# Fitting a minibinder to a Coxiella phosphodiesterase

Let's begin with a histidine, sitting on a strand in a site crowded with arginines and lysines. It belongs to our target, the RNA 2',3'-cyclic phosphodiesterase of Coxiella burnetii.

Here is the target: MKKIHSRIRTFIAVPLFPAERDQLQTAIKPLIKQWTHLRWLPPENWHLTLRFLGDVTPEALEILRQATAKEAKETIKFKININKIDTFPPEKLRLLVAYIERQEHLSQLFFNLDQAAEKAGLAREERLFLPHITLAKSRRPIRHFDPLDCDLSIHAEELVIFESRPTNDGSQYVPLYKFQFSLH

And our starting 64-residue binder: MTIKEELEEEFDDLAFDHDIDEENPYSAEILSIIKEINYLLNSDDEKVIEDVREKLKELKEMLQ

Backbone model:
Amino acid sequence: MKKIHSRIRTFIAVPLFPAERDQLQTAIKPLIKQWTHLRWLPPENWHLTLRFLGDVTPEALEILRQATAKEAKETIKFKININKIDTFPPEKLRLLVAYIERQEHLSQLFFNLDQAAEKAGLAREERLFLPHITLAKSRRPIRHFDPLDCDLSIHAEELVIFESRPTNDGSQYVPLYKFQFSLH
Amino acid sequence: MTIKEELEEEFDDLAFDHDIDEENPYSAEILSIIKEINYLLNSDDEKVIEDVREKLKELKEMLQ
């Protein structure tokens, strides 16, 4: 088995624009002050993951790059809505996330990218797609969290293939490829 | 604290310290192990304890 330090992680995601990061940060500022023991992700790391790719071969990555470019070109830019801040997943409660309302374009992207990943040799994603943006991580289950209702719009205008690089203080995300959605 | 609860905390510490979980597993092999550990820990079957220990050992070796 290869050691973790010789591997890189890749994933496909929708990033947030700087103004959207500022809006979300403002909305959760009271939570950051209250929940100081959590590992809060820096706003530049906030993203909506569509597909984890993992430690892919150069050949698989090229297939995925081409498929991701095609999906972006065939997608008209759209809006997504954050409607709640709450714990995730229900059985572990170790993440604090911004939940995203179900949206047809997002669900279609999820399905199409999973099909492309399978054709590149990755296992199919069997988990239910529950779109969210991870805000913080906890060593132990987060207990007694009162959900925070909100209503924030995020513009989905591009897909990015990120590399996730481990650091002593968490992960650093490096964009490898960016693909703009269509205007029309 | 039960043995199962001690194993769960060991898993939680390992995952937190390496910043891994089902959303950030580093590899397909690590994701598979994480999914299996979570499945075993949610079982009511006390016989799963040795299976959990084996999977945790495997995970530690992959992370080191």
């Amino acid at each position: 088995m290869k050691k973790i330090h010789s591997r890189i992680r890749t994933f496909i995601a929708v990033p947030l624009f700087p103004a959207e990061r500022d809006q979300l940060q403002t909305a959760i500022k009271p939570l950051i002050k209250q929940w100081t023991h959590l590992r809060w992700l820096p706003p530049e790391n906030w993203h909506l993951t569509l597909r984890f790719l993992g430690d892919v071969t150069p050949e698989a990555l090229e297939i995925l790059r081409q498929a991701t470019a095609k999906e972006a070109k065939e997608t008209i830019k759209f809006k997504i809505n954050i409607n709640k801040i709450d714990t995730f997943p229900p059985e572990k409660l170790r993440l604090l996330v911004a939940y995203i309302e179900r949206q047809e374009h997002l669900s279609q992207l999820f399905f199409n990218l999973d099909q492309a990943a399978e054709k590149a040799g990755l296992a199919r994603e069997e988990r239910l797609f529950l779109p969210h943006i991870t805000l913080a991580k906890s060593r132990r289950p987060i207990r007694h969290f009162d959900p925070l209702d909100c209503d924030l719009s995020i513009h989905a205008e591009e897909l990015v293939i990120f590399e996730s690089r481990p650091t002593n203080d968490g992960s650093q995300y490096v964009p490898l490829y960016k693909f703009q959605f269509s205007l029309h | 604290m039960t043995i199962k609860e001690e194993l769960e905390e060991e898993f939680d510490d390992l995952a937190f310290d390496h910043d891994i979980d089902e959303e950030n597993p580093y590899s397909a092999e690590i994701l598979s192990i994480i999914k299996e550990i979570n499945y075993l820990l949610n079982s009511d079957d006390e016989k799963v304890i040795e299976d959990v220990r084996e999977k945790l050992k495997e995970l530690k070796e992959m992370l080191q």

That histidine is target His132, which the binder reaches with the loop after its first helix. The helix itself lies against target Arg39, Arg94, Arg139 and Arg140.

Every structure and effect on binding here is a computed estimate, not a measurement. Each candidate makes substitutions in the incumbent, the best binder so far. Residues are the binder's unless I say target.

## Aspartate 12 to tyrosine, glutamate 23 to aspartate, tyrosine 26 to glycine, asparagine 42 to alanine

This candidate's affinity is estimated to be higher than the starting design's. Tyr12 trades a salt bridge to target Arg94 for packing across target Arg94, Arg140 and Pro141. The shorter Asp23 keeps hydrogen bonds to target His132 and Thr134 and adds packing on target Leu95. Gly26 gives up the old ring's packing, and Ala42 makes no lasting contact. We can't apportion credit, and all four carry forward.

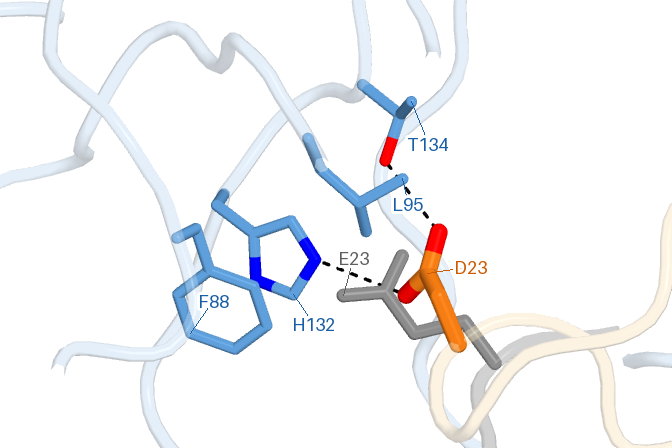
Glutamate 23 (gray) to aspartate (orange), with target Leu95, His132 and Thr134 in blue. Here and below, any dashes link polar atoms that lie close in one sampled model; the discussion ignores those that don't recur across predictions.

## Alanine 15 to arginine, histidine 18 to aspartate, aspartate 19 to glutamate, glutamate 22 to histidine

These changes badly hurt predicted binding. The binder can't be placed reliably, so we can only guess: Arg15 may repel target Arg94, and lengthening Asp19 may disturb its salt bridges to target Arg39 and Lys137.

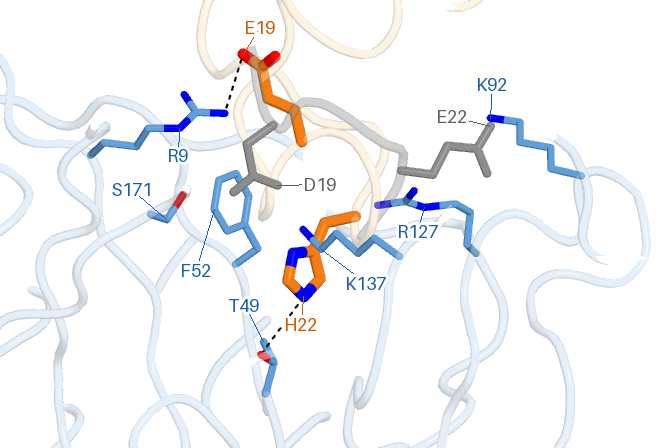
Glutamate 22 to histidine and aspartate 19 to glutamate, with target Lys92, Arg127 and Lys137.

## Glutamate 8 to glutamine, glutamate 9 to leucine, glutamate 22 to aspartate, asparagine 38 to aspartate

Once these are introduced, the modelled interaction strengthens. Asp22 in the loop and Asp38 on the second helix both gain salt bridges to target Lys92. That may outweigh the bridge lost at position 9, where leucine still rests against target Arg140. Gln8 stays off the target. This becomes the incumbent.

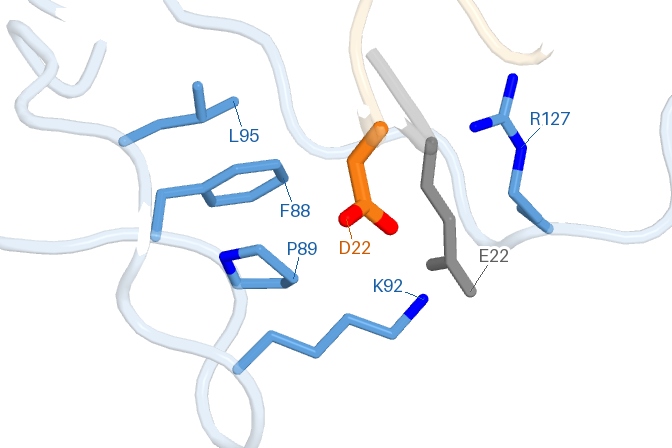
Glutamate 22 to aspartate, with target Pro89, Lys92 and Arg127.

## Isoleucine 3 to leucine, leucine 7 to tyrosine, alanine 15 to leucine, isoleucine 34 to valine

Introduced together, these helix substitutions improve predicted binding, and we keep them. Leu15 only grazes target Arg94, as alanine did, and the others make no lasting target contact. Tyr12 recovers packing on target Arg140, which had lapsed, but the contacts explain little.

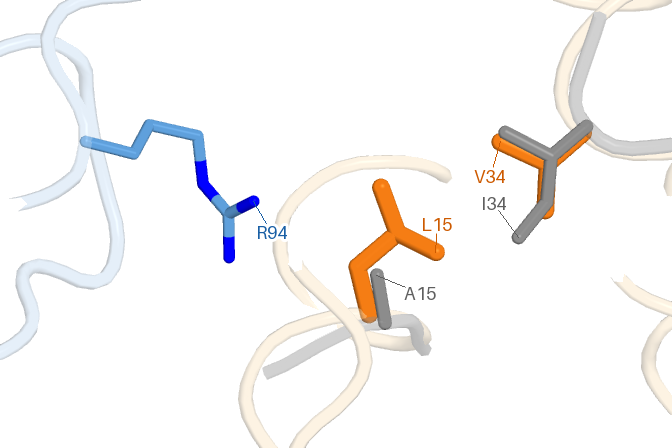
Alanine 15 to leucine and isoleucine 34 to valine, with target Arg94.

## Leucine 9 to alanine, aspartate 17 to proline, aspartate 23 to arginine, proline 25 to aspartate

Estimated affinity falls far below the incumbent's, and no trustworthy complex emerges. Pro17 removes an acid paired with target Arg139 and may distort the helix, while arginine probably fits poorly where Asp23 meets target His132.

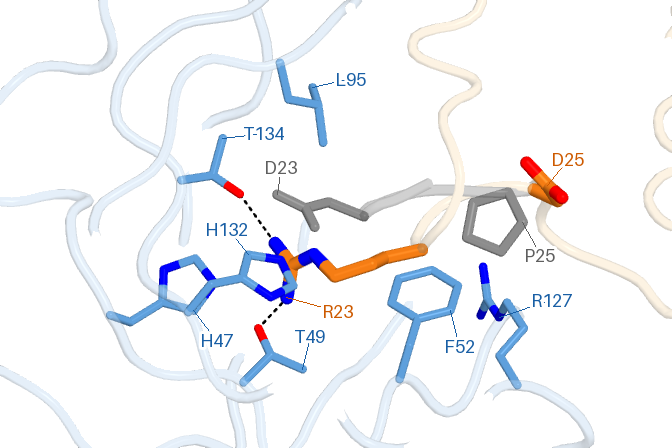
Aspartate 23 to arginine and proline 25 to aspartate, with target Phe52, His132 and Thr134.

## Leucine 9 to isoleucine, phenylalanine 16 to tyrosine, aspartate 22 to serine, glycine 26 to serine

This set is predicted to hurt binding greatly. Tyr16 loses phenylalanine's packing on target Lys137, Ser22 drops the salt bridge to target Lys92, and Ile9 and Tyr12 loosen from target Arg140. A hydrogen bond from Ser26 to target Arg9 apparently can't compensate.

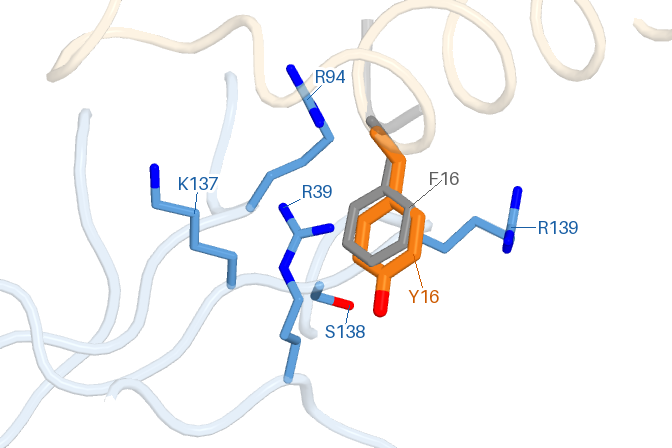
Phenylalanine 16 to tyrosine, with target Arg39, Lys137 and Arg139.

## Tyrosine 12 to phenylalanine, aspartate 13 to glutamate, aspartate 17 to asparagine, aspartate 21 to glutamate

With these in place, the computed interaction weakens sharply. Phe12 and Glu13 both lose target Arg140, neutral Asn17 gives up the bridge to target Arg139, and Glu21 switches its bridge from target Lys137 to target Arg94. Reach seems to matter alongside charge.

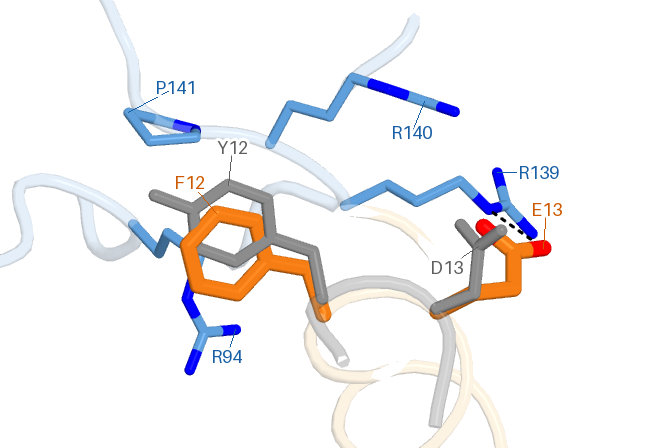
Tyrosine 12 to phenylalanine and aspartate 13 to glutamate, with target Arg94, Arg139 and Arg140.

## Aspartate 21 to tyrosine, aspartate 23 to asparagine, asparagine 24 to proline, serine 27 to glutamate

In this binder, these loop substitutions severely impair modelled binding. Position 21 loses its bridge to target Lys137, and position 23 its hydrogen bonds to target His132 and Thr134. Glu27 pairs with target Arg7, but the binder shifts, and Phe16 and Asp19 lose their bonds to target Arg39. The replaced aspartates may help hold it in register.

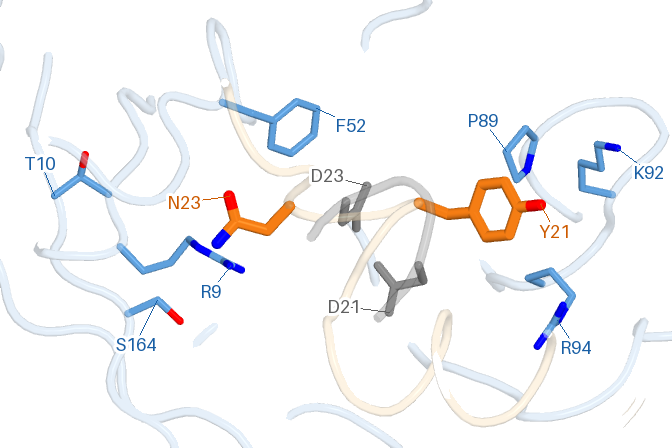
Aspartate 21 to tyrosine and aspartate 23 to asparagine, with target Phe52, Pro89 and Arg94.

## Aspartate 19 to glutamate, aspartate 22 to methionine, proline 25 to phenylalanine, glycine 26 to aspartate

We expect much lower affinity than the incumbent's. Glu19 keeps target Arg39 but loses target Lys137. Met22 packs against target Phe88 at the cost of the bridge to target Lys92, and Phe25 leaves target Phe52 for target Arg9. New packing seems a poor exchange for those charge pairs.

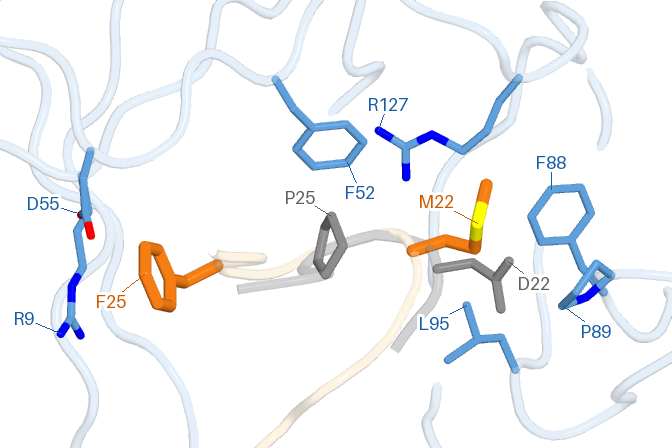
Aspartate 22 to methionine and proline 25 to phenylalanine, with target Arg9, Phe52 and Phe88.

## Leucine 9 to phenylalanine, phenylalanine 16 to alanine, aspartate 19 to asparagine, serine 27 to proline

These changes hurt computed binding severely. Phe9 still meets target Arg140, and position 27 remains marginal. The likelier culprits are little Ala16, which retains only target Arg139 of the ring's four partners, and uncharged Asn19, which keeps the hydrogen bond to target Ser171 but neither salt bridge.

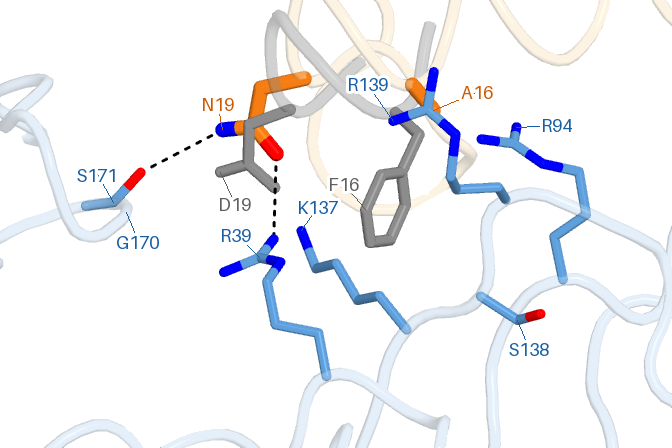
Phenylalanine 16 to alanine and aspartate 19 to asparagine, with target Arg39, Lys137 and Ser171.

## Leucine 15 to phenylalanine, aspartate 21 to glutamate, aspartate 22 to asparagine, proline 25 to isoleucine

Once these go in, the predicted interaction becomes far weaker. Phe15 gains packing on target Arg94, but Glu21 and Asn22 forfeit the bridges to target Lys137 and Lys92, and Ile25 leaves target Phe52. A looser loop plausibly explains the drop.

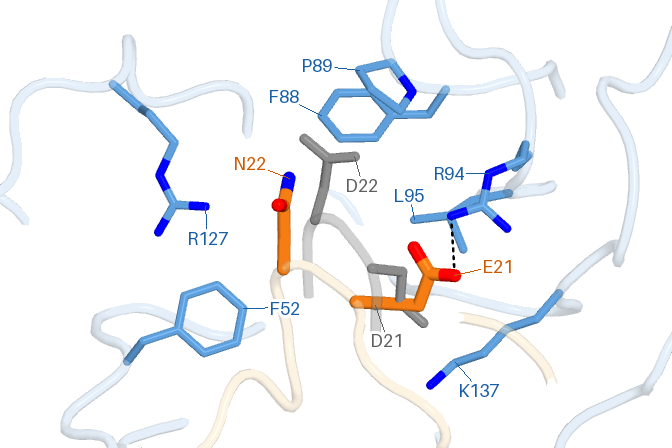
Aspartate 22 to asparagine and aspartate 21 to glutamate, with target Pro89, Arg127 and Lys137.

## Leucine 9 to glutamine, aspartate 13 to glutamate, aspartate 21 to tryptophan, serine 27 to histidine

Together, these greatly impair predicted binding. His27 adds hydrogen bonds to target Ile4, Arg7 and Asp55, as does Gln9 to target Arg140. Yet Glu13 and Trp21 lose the salt bridges to target Arg139 and Lys137, which may be worth more.

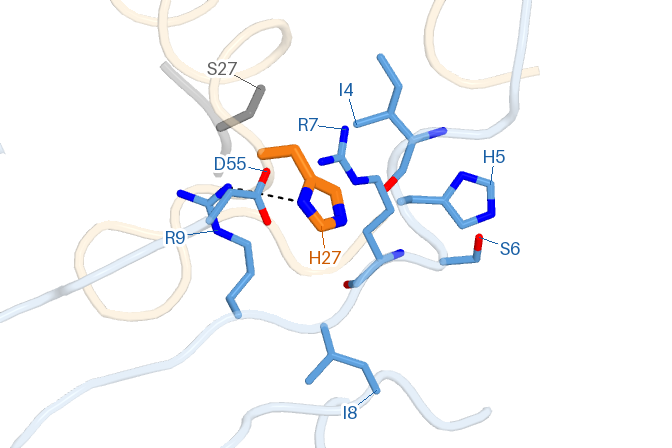
Serine 27 to histidine, with target Ile4, Arg7 and Asp55.

## Leucine 9 to lysine, phenylalanine 16 to methionine, aspartate 22 to serine, serine 27 to aspartate

This candidate's estimated affinity is far lower than the incumbent's. Met16 keeps the ring's packing partners and Asp27 pairs with target Arg9, but Ser22 loses target Lys92. Lys9 sits near target Arg139, probably repelling it, and in the shifted complex Tyr12 and Asp13 leave target Arg140.

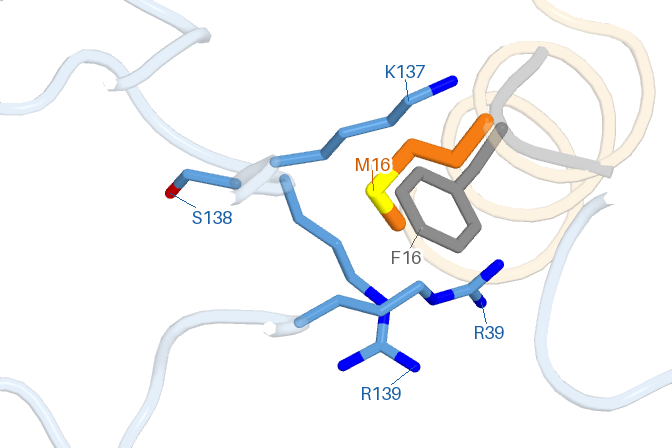
Phenylalanine 16 to methionine, with target Arg39 and Arg139 and the old binder overlaid on the new pose.

## Tyrosine 12 to glutamine, aspartate 17 to tyrosine, isoleucine 20 to tryptophan, glycine 26 to aspartate

This combination is expected to hurt binding badly. Without a dependable structure, I can only suspect the loss of Tyr12's broad ring and of Asp17's charge beside target Arg139.

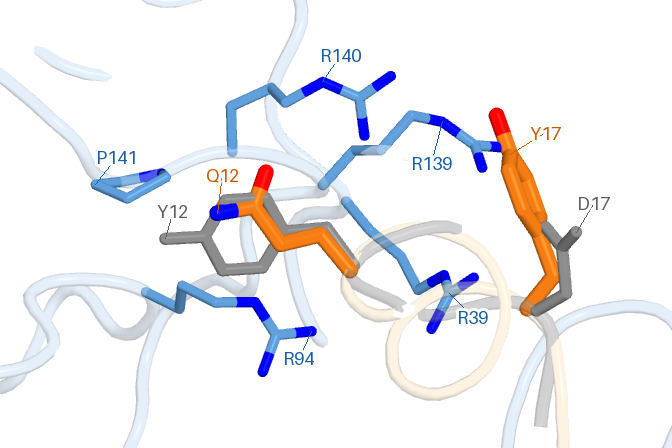
Tyrosine 12 to glutamine and aspartate 17 to tyrosine, overlaid on the earlier pose, with target Arg94, Arg139 and Arg140.

## Phenylalanine 16 to tryptophan, aspartate 17 to asparagine, aspartate 21 to asparagine, aspartate 23 to serine

With these introduced, the modelled interaction weakens. Trp16 preserves the packing but not the backbone hydrogen bond to target Arg39. Both asparagines lose salt bridges, and Ser23 touches target Thr134 without hydrogen bonding. Shedding negative charge probably contributes.

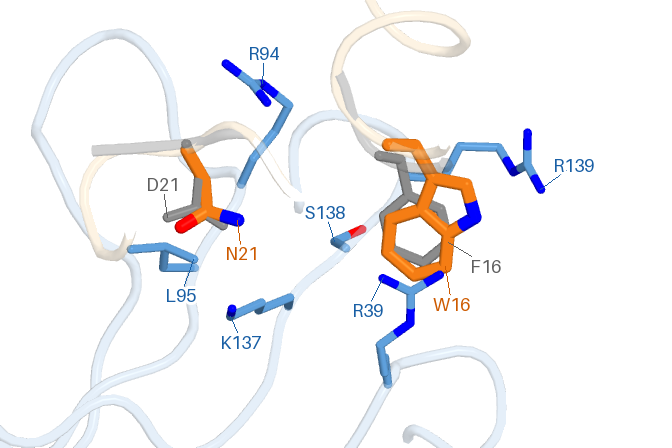
Phenylalanine 16 to tryptophan and aspartate 21 to asparagine, with target Arg39, Leu95 and Lys137.

## What this target wants

Our best design is the fourth candidate, which inherits the substitutions of the first and third and is predicted to bind far better than the start.

Its sequence: MTLKEEYQLEFYDLLFDHDIDDDNPGSAEILSIVKEIDYLLASDDEKVIEDVREKLKELKEMLQ

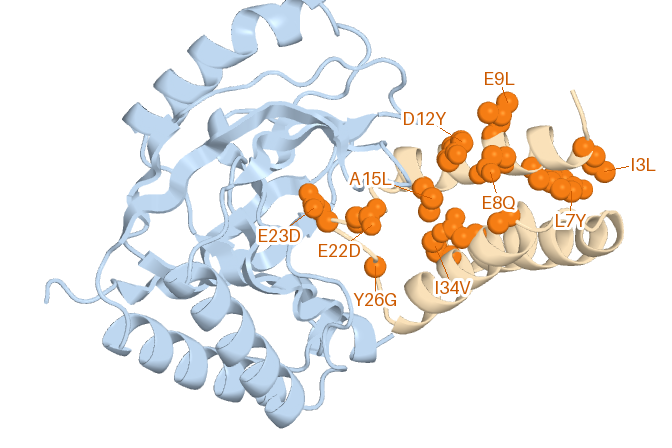
The final complex, with the target pale blue, the binder pale orange and substituted side chains as orange spheres.

On the first helix, the predictions favor packing side chains interleaved with acids. Leu9 and Tyr12 lie on target Arg140, Phe16 nestles among target Arg39, Lys137, Ser138 and Arg139, and Asp13 and Asp17 pair with target Arg139.

In the loop, they favor short acids: Asp19 for target Arg39 and Lys137, Asp21 for target Lys137, Asp22 for target Lys92, and Asp23 for target His132 and Thr134. Compact Pro25 rests on target Phe52.

Because substitutions come in groups, each preference is an inference. Still, the predictions argue against neutralizing or lengthening these aspartates, adding positive charge nearby, replacing the rings at 12 and 16, or trading central salt bridges for contacts at the edge.